# A nanobody against a YfcL family protein

## The starting interface

The starting design was a nanobody (VHH) set against a largely helical surface of a YfcL family protein from Pistricoccus aurantiacus. All structures and binding effects described here were computed with a model rather than measured.

Target sequence: MSHPQRCEPIIRHVKISFQDTGDHDTMTDPLADRAAAIHEALRHMENHADEDQLFALGYLIPQVPLVMEMAEYEPENVEPEDFDALFAEWLEGTFAEDAMSPQDRGQILMLWLEACQLADAA

Starting nanobody: DVQLQASGGGSVQAGGSLRLSCVASQNIVSTALMGWYRQVPGSQRERVALIYRSRTNYAGSVEGRFTISRDNAKNSIYLQMNNLKPEDSAVYYCRALEDDEYWGQGTQVTVSS

Backbone model:
């Protein structure tokens, strides 16, 4: 499998912030929509997972909403692909903090890519 | 059930400093997303600062003036507030987010001109 090139890093001149107030506003939020789609894809994968996939999915699933809590952005300045790049950078940091083995990193990243593909098809 | 107790509020003149503390009743501070929020009566609570692992996040209005920190041994987080302005006056609440969300009672900060 080659390096993913479907998502260019688009985090450019953006101060990343979380501004979702949880009100009844129906404004478009491409990052939140992408995060929700990926989160649902991951939960679907968890429901059908083999025992050997449960650690990796359990590592990924709770971090999706945490990234959204910590993200700072203006909805009009971002695209869905920005979430994928933001989460990938977040994962790299978390792997380092947890001293994650290359094997576990590889499994986690492969399941992450699968979740992104499922979310693309939705 | 987790209880959060915020303290350290008070009255200061503009340009002054305060340090808020929040103590959790259980060992949650090292694993949860912890944060400070503030609320003026009649408005929604607004995020002030968040901390998760080595990551921190600040509202633009407080960046450079406020610092969130954590002491896992004391199961506490802190908010150091420097160069306070009248618009910083609010009730400050601490929050812990893991599977569930927990809020503290709040501590009043009043900054006079």
């Amino acid at each position: 499998m080659s390096h993913p090139q479907r998502c260019e890093p688009i985090i450019r001149h953006v101060k990343i912030s979380f501004q979702d107030t949880g009100d009844h506003d129906t404004m478009t939020d491409p990052l939140a929509d992408r995060a929700a789609a990926i989160h649902e894809a991951l939960r679907h994968m968890e429901n059908h997972a083999d025992e050997d996939q449960l650690f990796a999915l359990g590592y990924l699933i709770p971090q999706v909403p945490l990234v959204m809590e910590m993200a700072e952005y203006e909805p009009e300045n971002v695209e869905p692909e920005d979430f994928d790049a933001l989460f990938a950078e977040w994962l790299e940091g978390t792997f380092a903090e947890d001293a994650m083995s290359p094997q576990d990193r590889g499994q986690i990243l492969m399941l992450w890519l699968e979740a992104c593909q499922l979310a693309d098809a939705a | 059930d987790v209880q959060l107790q915020a303290s350290g509020g008070g009255s200061v003149q503009a340009g002054g400093s305060l340090r808020l503390s929040c103590v959790a009743s259980q060992n949650i501070v090292s694993t949860a997303l912890m944060g400070w929020y503030r609320q003026v009566p009649g408005s929604q609570r607004e995020r002030v600062a968040l901390i998760y692992r080595s990551r921190t996040n600040y509202a633009g209005s407080v960046e450079g003036r406020f610092t969130i920190s954590r002491d896992n041994a004391k199961n506490s987080i802190y908010l150091q507030m420097n160069n306070l302005k009248p618009e910083d006056s609010a009730v400050y609440y601490c929050r812990a987010l893991e599977d569930d969300e927990y809020w503290g009672q709040g501590t009043q900060v009043t900054v006079s001109s």

Numbering is sequential along each chain and follows no antibody scheme. Residues belong to the binder unless assigned to the target.

L33 in CDR1 lay against target L66, E69 and M70. In CDR2, L50 and N57 rested on target M70, with N57 also hydrogen-bonding to its backbone, while Y52 covered target L66 and W90. R53, S54 and R55 gathered around target E97, with R53 also reaching target D98 and R55 target W90. From CDR3, R95 formed a salt bridge with target E69, and L97 packed against the same glutamate.

Each variant was built on, and compared with, the best design so far, called the working design.

## CDR2 and the acidic side chains of the target

T31→D + Y52→L + R55→I + T56→S was predicted to impair binding severely, and no reliable pose emerged. T31 and T56 had contributed little contact, but the variant also removed the aromatic ring over target L66 and W90 and the charge paired with target E97. Those losses were plausible causes, though neither was isolated.

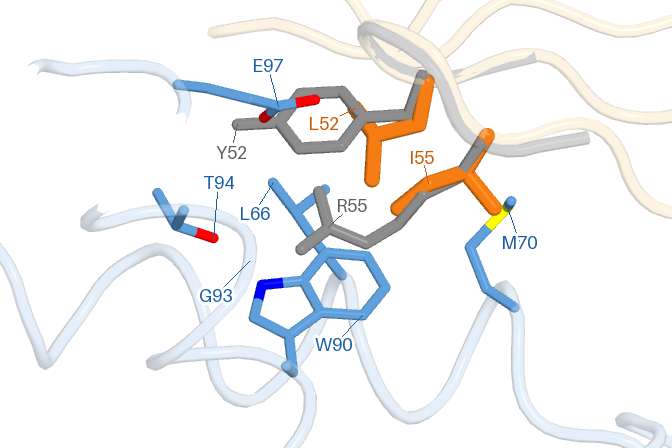
R55→I and Y52→L on the earlier pose, with old side chains in gray, new ones in orange, and target residues, including L66, W90 and E97, in blue. Throughout, dashed lines are the polar contacts of just the one model drawn; only those that persist from model to model count as bonds in the text.

With R95→Q, predicted affinity fell sharply, and the binder could not be placed with confidence. Glutamine can form hydrogen bonds but cannot replace the salt bridge to target E69, which suggested a need for positive charge here.

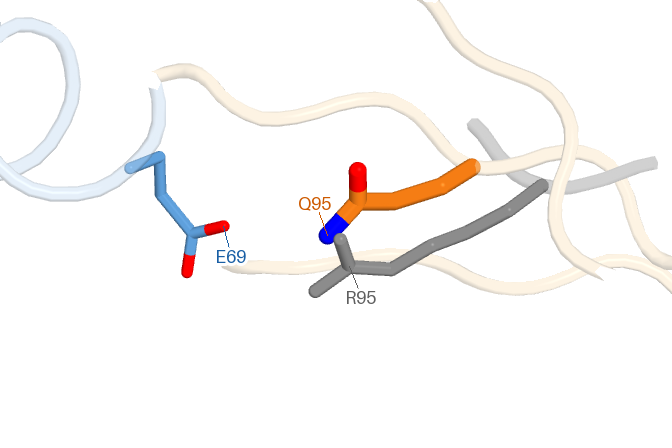
R95→Q beside target E69.

When R55→L was made, binding was expected to be far poorer, with no dependable pose. Arginine had packed on target W90, hydrogen-bonded to its backbone and paired with target E97. Leucine could offer only packing, so the polar end of arginine appeared important.

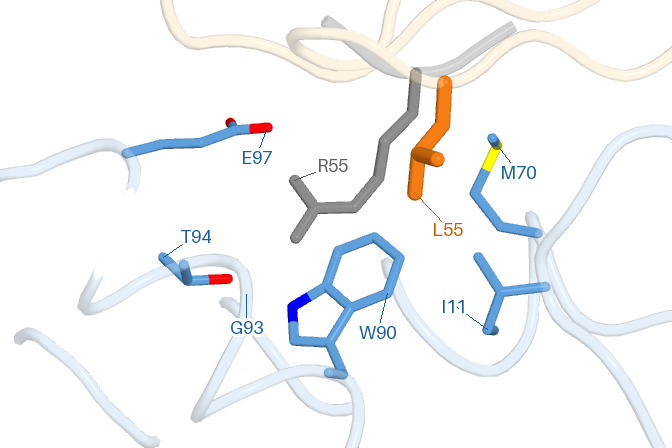
R55→L near target M70, W90, T94 and E97.

R53→T + N57→K was predicted to weaken binding, and the pose shifted. T53 packed on and hydrogen-bonded to target E97, but the salt bridges to target E97 and D98 were gone. K57 still lay on target M70, added contact with target E72, and moved its hydrogen bond from the backbone of target M70 to that of A71. The new contacts apparently did not repay those lost.

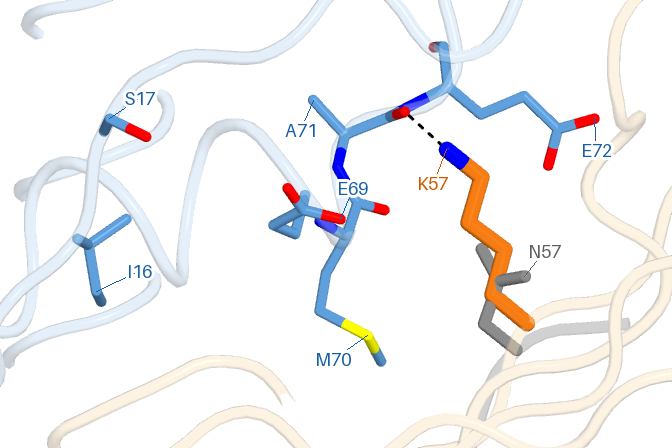
N57→K near target M70, A71 and E72.

## The surface around target L66, E69 and M70

With L50→F, modelled affinity dropped steeply and no credible pose remained. Leucine had rested on target M70. Phenylalanine is also hydrophobic, so its larger, rigid ring was probably a poor fit for the space.

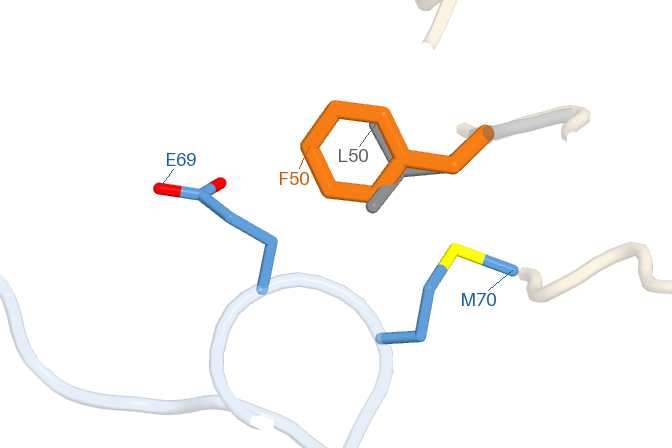
L50→F on the earlier pose, beside target E69 and M70.

Once L33→F + Y52→L + S54→M + N57→R was introduced, binding was expected to be much poorer, and the pose became uncertain. The variant reshaped the packing on target L66, M70 and W90 and removed the serine hydroxyl bonded to target E97. Either crowding or lost contacts could have been responsible.

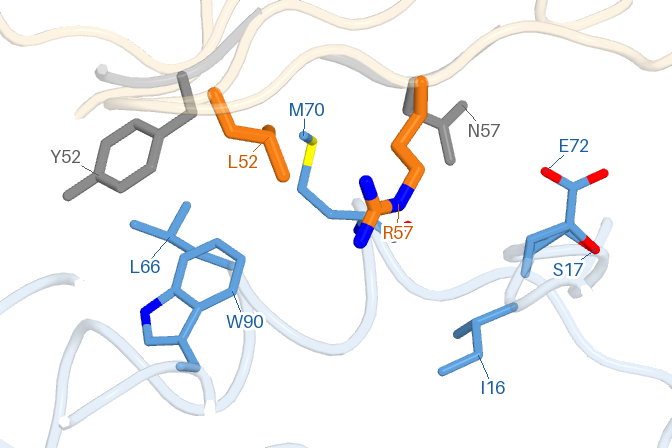
N57→R and Y52→L on the earlier pose, near target L66, M70, E72 and W90.

L33→I + R53→L + S54→H + L97→F was predicted to harm binding greatly, leaving no trustworthy pose. Leucine could not sustain the salt bridges of R53 to target E97 and D98, and histidine replaced a small hydrogen-bonding neighbor. Both leucines against target E69 also changed shape, so no single cause could be assigned.

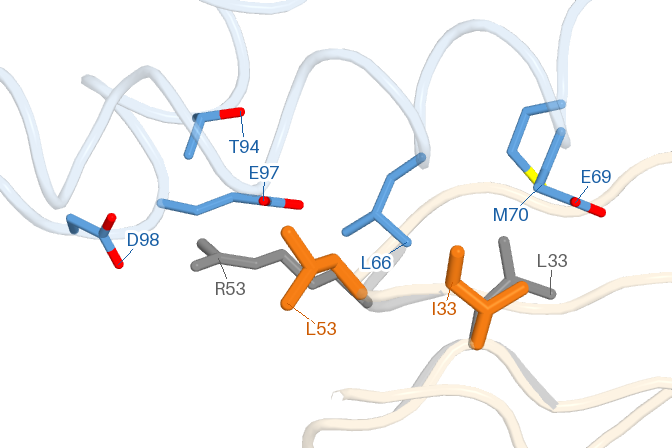
L33→I and R53→L on the earlier pose, with target L66, E69, M70, E97 and D98.

With L33→V + T56→S + R95→K + E98→M, predicted affinity rose. The smaller V33 still packed on target L66, E69 and M70, and K95 kept the salt bridge to target E69. S56, like threonine, only grazed target M70, while M98 brushed target L66 where glutamate had made no steady contact.

The pose shifted, bringing Y52 onto target M70 and moving the packing of N57 from target M70 to E72. Removing a negative charge near an acidic target may have helped, but the four substitutions were not separated. All were carried into the new working design.

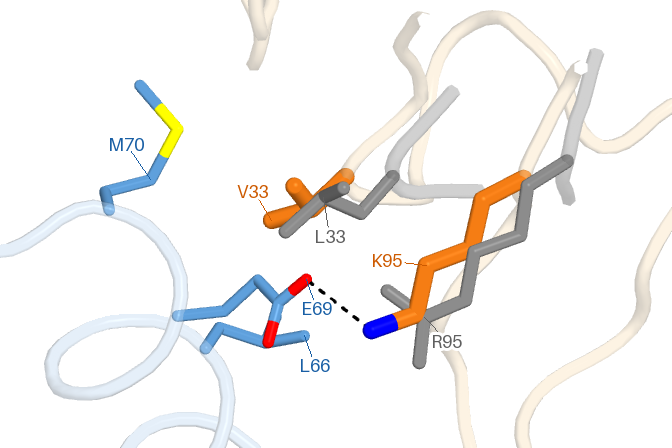
L33→V and R95→K against target L66, E69 and M70.

## The CDR2 tip and the edges of the site

When R55→Y was made, binding was expected to be far weaker, and no convincing pose was found. In the working design, arginine hydrogen-bonded to target T94 as well as engaging target W90 and E97. Tyrosine offered a ring and a hydroxyl, but probably lacked the charge and flexibility to serve these partners together.

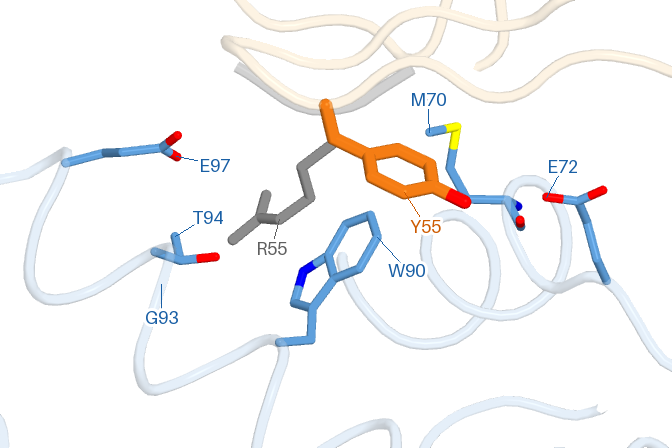
R55→Y on the earlier pose, near target W90, T94 and E97.

T31→D was predicted to improve binding, and it joined the working design. Threonine in this CDR1 position had made no steady contact, and aspartate only skimmed target L66, so the contacts did not explain the gain. The result did suggest that this substitution was not what had undermined the first variant.

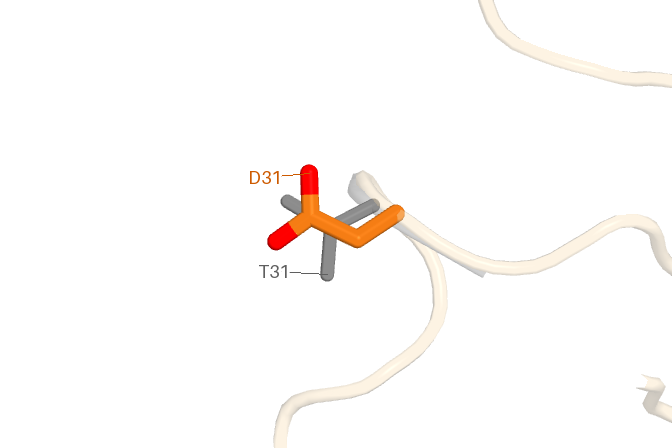
T31→D, with no target residue close enough to be drawn.

With R53→K + A59→Y, computed affinity increased, and both substitutions were kept. K53 gave up the salt bridge to target E97 but retained the one to target D98, packing on target T94 and E97. Where alanine had made no steady contact, Y59 hydrogen-bonded to the backbone of target M70 and lay against target E72.

As the pose shifted, framework R47 exchanged a salt bridge with target E72 for hydrogen bonds to the backbone of target E69 and A71. R55 moved its packing from target W90 to G93, and N57 left target E72. The wider grip on target backbone was a plausible source of the gain, although neither substitution was tested alone.

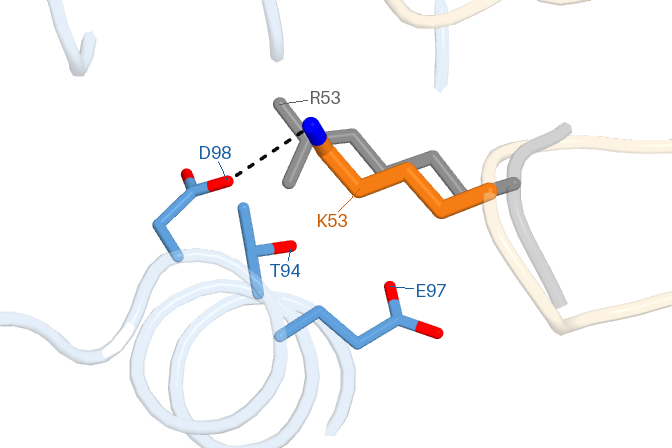
R53→K beside target T94, E97 and D98.

When Y52→H + Y58→I was made, predicted binding was comparable, and the working design was left unchanged. The smaller H52 ring stayed on target W90 but lost target L66, while I58, like tyrosine, made only glancing contact with target E72. R55 traded packing on target G93 for M70 and W90 and lost its salt bridge to target E97, which gained one from the binder's R70. These changes may have offset one another.

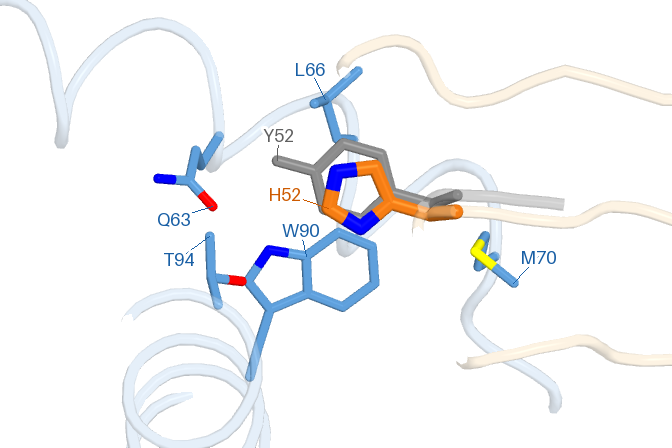
Y52→H near target L66, M70 and W90.

S56→W + Y59→H was predicted to impair binding heavily. Despite its bulk, W56 still only grazed target M70. H59 lost the backbone hydrogen bond to target M70 and the packing on target E72, merely brushing target Q19. The pose shifted, with K53 leaving target T94 and R55 regaining packing on target W90. Loss of the tyrosine's reach was a likely cause, though the tryptophan could have contributed.

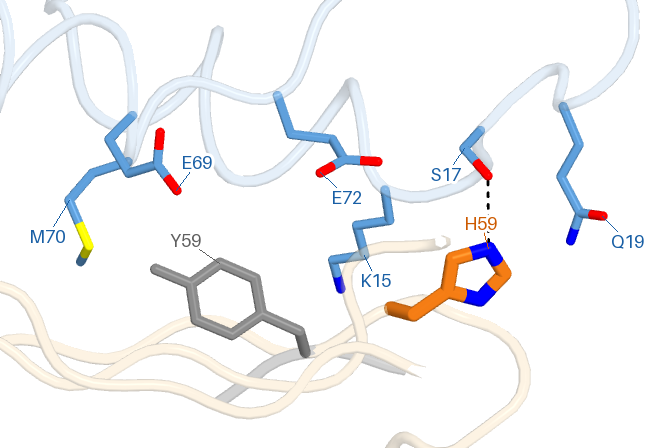
Y59→H near target Q19, M70 and E72.

With V33→L + Y52→H + Y59→A + K95→R, modelled affinity fell a long way. L33, H52 and R95 kept the target partners of the residues they replaced, but A59 made no steady contact. In the shifted pose, R55 packed on target W90, framework Y37 lost its hydrogen bond to target E69, and R47 lost its bonds to the backbone of target E69 and A71. This again suggested, without isolating it, that Y59 helped hold this edge in place.

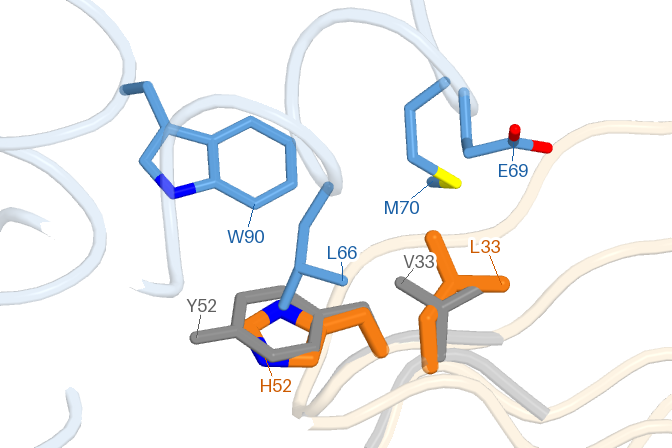
V33→L and Y52→H near target L66, E69, M70 and W90, with the old binder laid onto the new pose.

## Across the two target helices

When R55→P was made, binding was expected to be much poorer, and no reliable pose remained. Proline could not reproduce the hydrogen bonds to target W90 and T94 or the salt bridge to target E97. Its ring may also have distorted the loop.

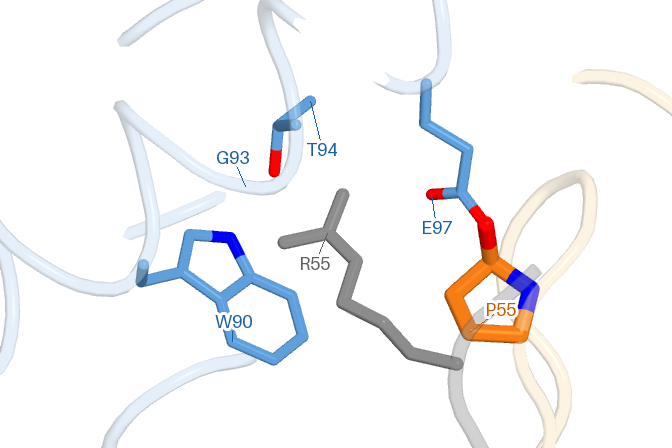
R55→P on its CDR2 loop, near target W90, G93, T94 and E97.

L50→E + K53→F + S54→G + Y59→K was predicted to damage binding severely, with no credible placement of the binder. It put a negative charge where leucine had packed on target E69 and M70, and removed the lysine paired with target D98. The serine hydroxyl at target E97 and the tyrosine at target M70 and E72 also disappeared. Any of these could have mattered.

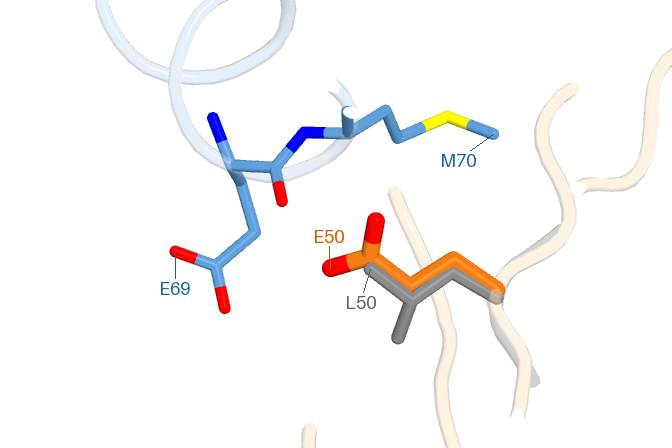
L50→E on the earlier pose, beside target E69 and M70.

With V33→W + L50→V + K95→Y + L97→I, predicted affinity dropped sharply and the pose could not be established. All four positions had contacted target E69. Tyrosine removed the salt bridge, echoing R95→Q, while tryptophan may have crowded target L66 and M70. The effects of the two subtler aliphatic substitutions could not be separated.

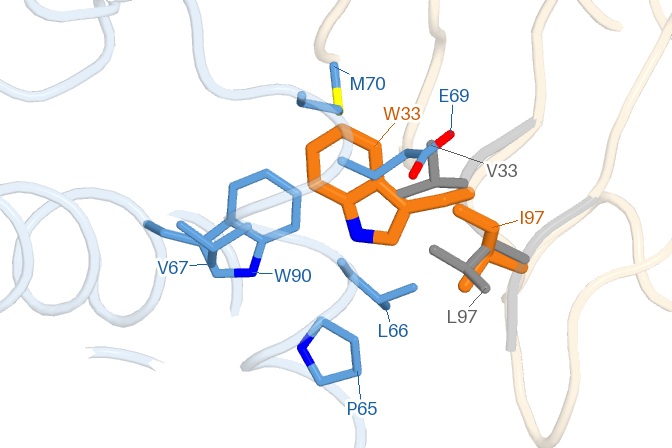
V33→W and L97→I on the earlier pose, near target L66, E69 and M70.

Once K53→R + R55→G + N57→M + L97→D was introduced, binding was expected to be far weaker, with no dependable pose. R53 preserved a positive charge, but glycine removed the side chain spanning target W90 to E97, and methionine could not repeat the asparagine's hydrogen bond to target M70. Aspartate replaced a leucine lying on target L66 and E69, where it might have repelled the glutamate.

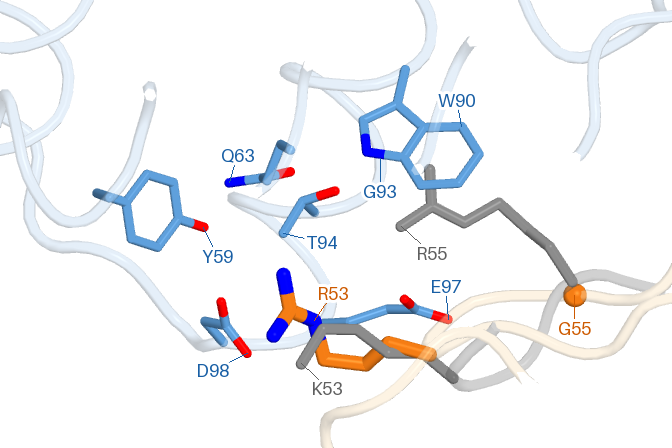
K53→R and R55→G on the earlier pose, near target W90, T94, E97 and D98.

R55→S was predicted to weaken binding, though a pose was retained. Serine only brushed target C7 and M70, losing the arginine's contacts with target W90, G93, T94 and E97. K53 also left target T94, and S54 lost its backbone hydrogen bond to target E97. Arginine therefore seemed to support its neighbors too. The contacts did not show why serine cost less than the other replacements here.

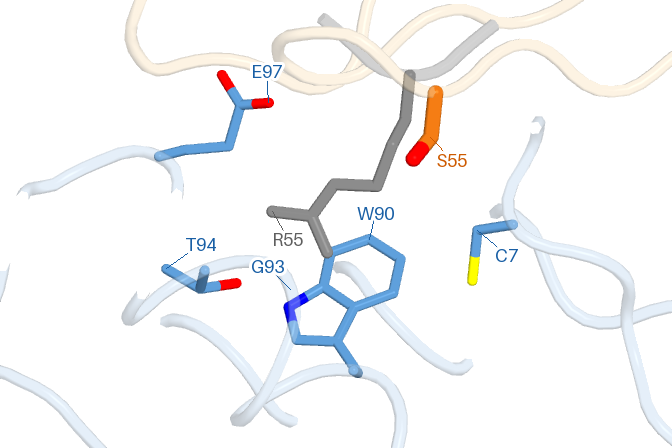
R55→S near target C7, W90, T94 and E97.

## The resulting complex

The best design overall carried T31→D + L33→V + R53→K + T56→S + A59→Y + R95→K + E98→M. It was predicted to bind far better than the starting nanobody, and its interface was modelled with confidence.

Final nanobody: DVQLQASGGGSVQAGGSLRLSCVASQNIVSDAVMGWYRQVPGSQRERVALIYKSRSNYYGSVEGRFTISRDNAKNSIYLQMNNLKPEDSAVYYCKALMDDEYWGQGTQVTVSS

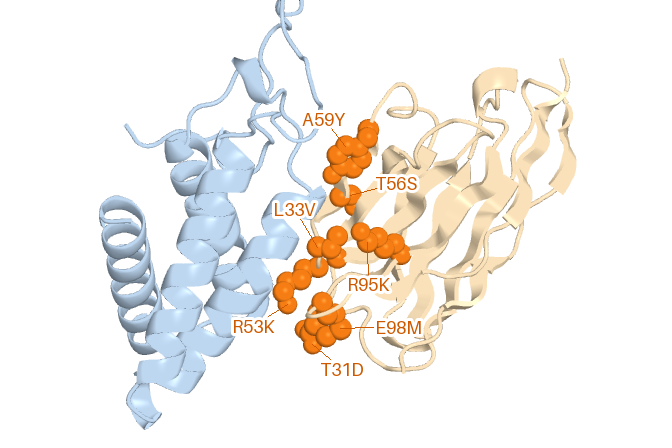
The whole final complex, with the target in pale blue, the binder in pale orange, and side chains that differ from the start as orange spheres.

## What the target asks of a binder

The predictions favored a hydrophobic center flanked by positive charges. Over target L66, E69 and M70, they favored modest aliphatic side chains: V33, L50 and L97. A ring at position 52 covered target W90, with histidine comparable to tyrosine in one paired variant.

On one flank, position 55 called for arginine, which linked target W90, G93, T94 and E97. Every replacement tested alone lowered predicted affinity. Beside it, the favored residues were a small hydrogen-bonding serine at 54 for target E97 and a basic residue at 53 for target D98.

On the other flank, target E69 favored a positive charge at 95, with lysine in the best design, and accepted a hydrogen bond from Y37. R47, N57 and Y59 bonded to the target backbone from E69 to A71, with the tyrosine also covering target E72. Aspartate at 31 was favored for reasons that remained unclear.

The predictions argued most directly against replacing R55, removing the charge at 95 or enlarging L50 to phenylalanine. With less certainty, because the substitutions came in groups, they also disfavored aromatic bulk at 33, acidic residues at 50 or 97, an uncharged residue at 53, and the loss of Y59.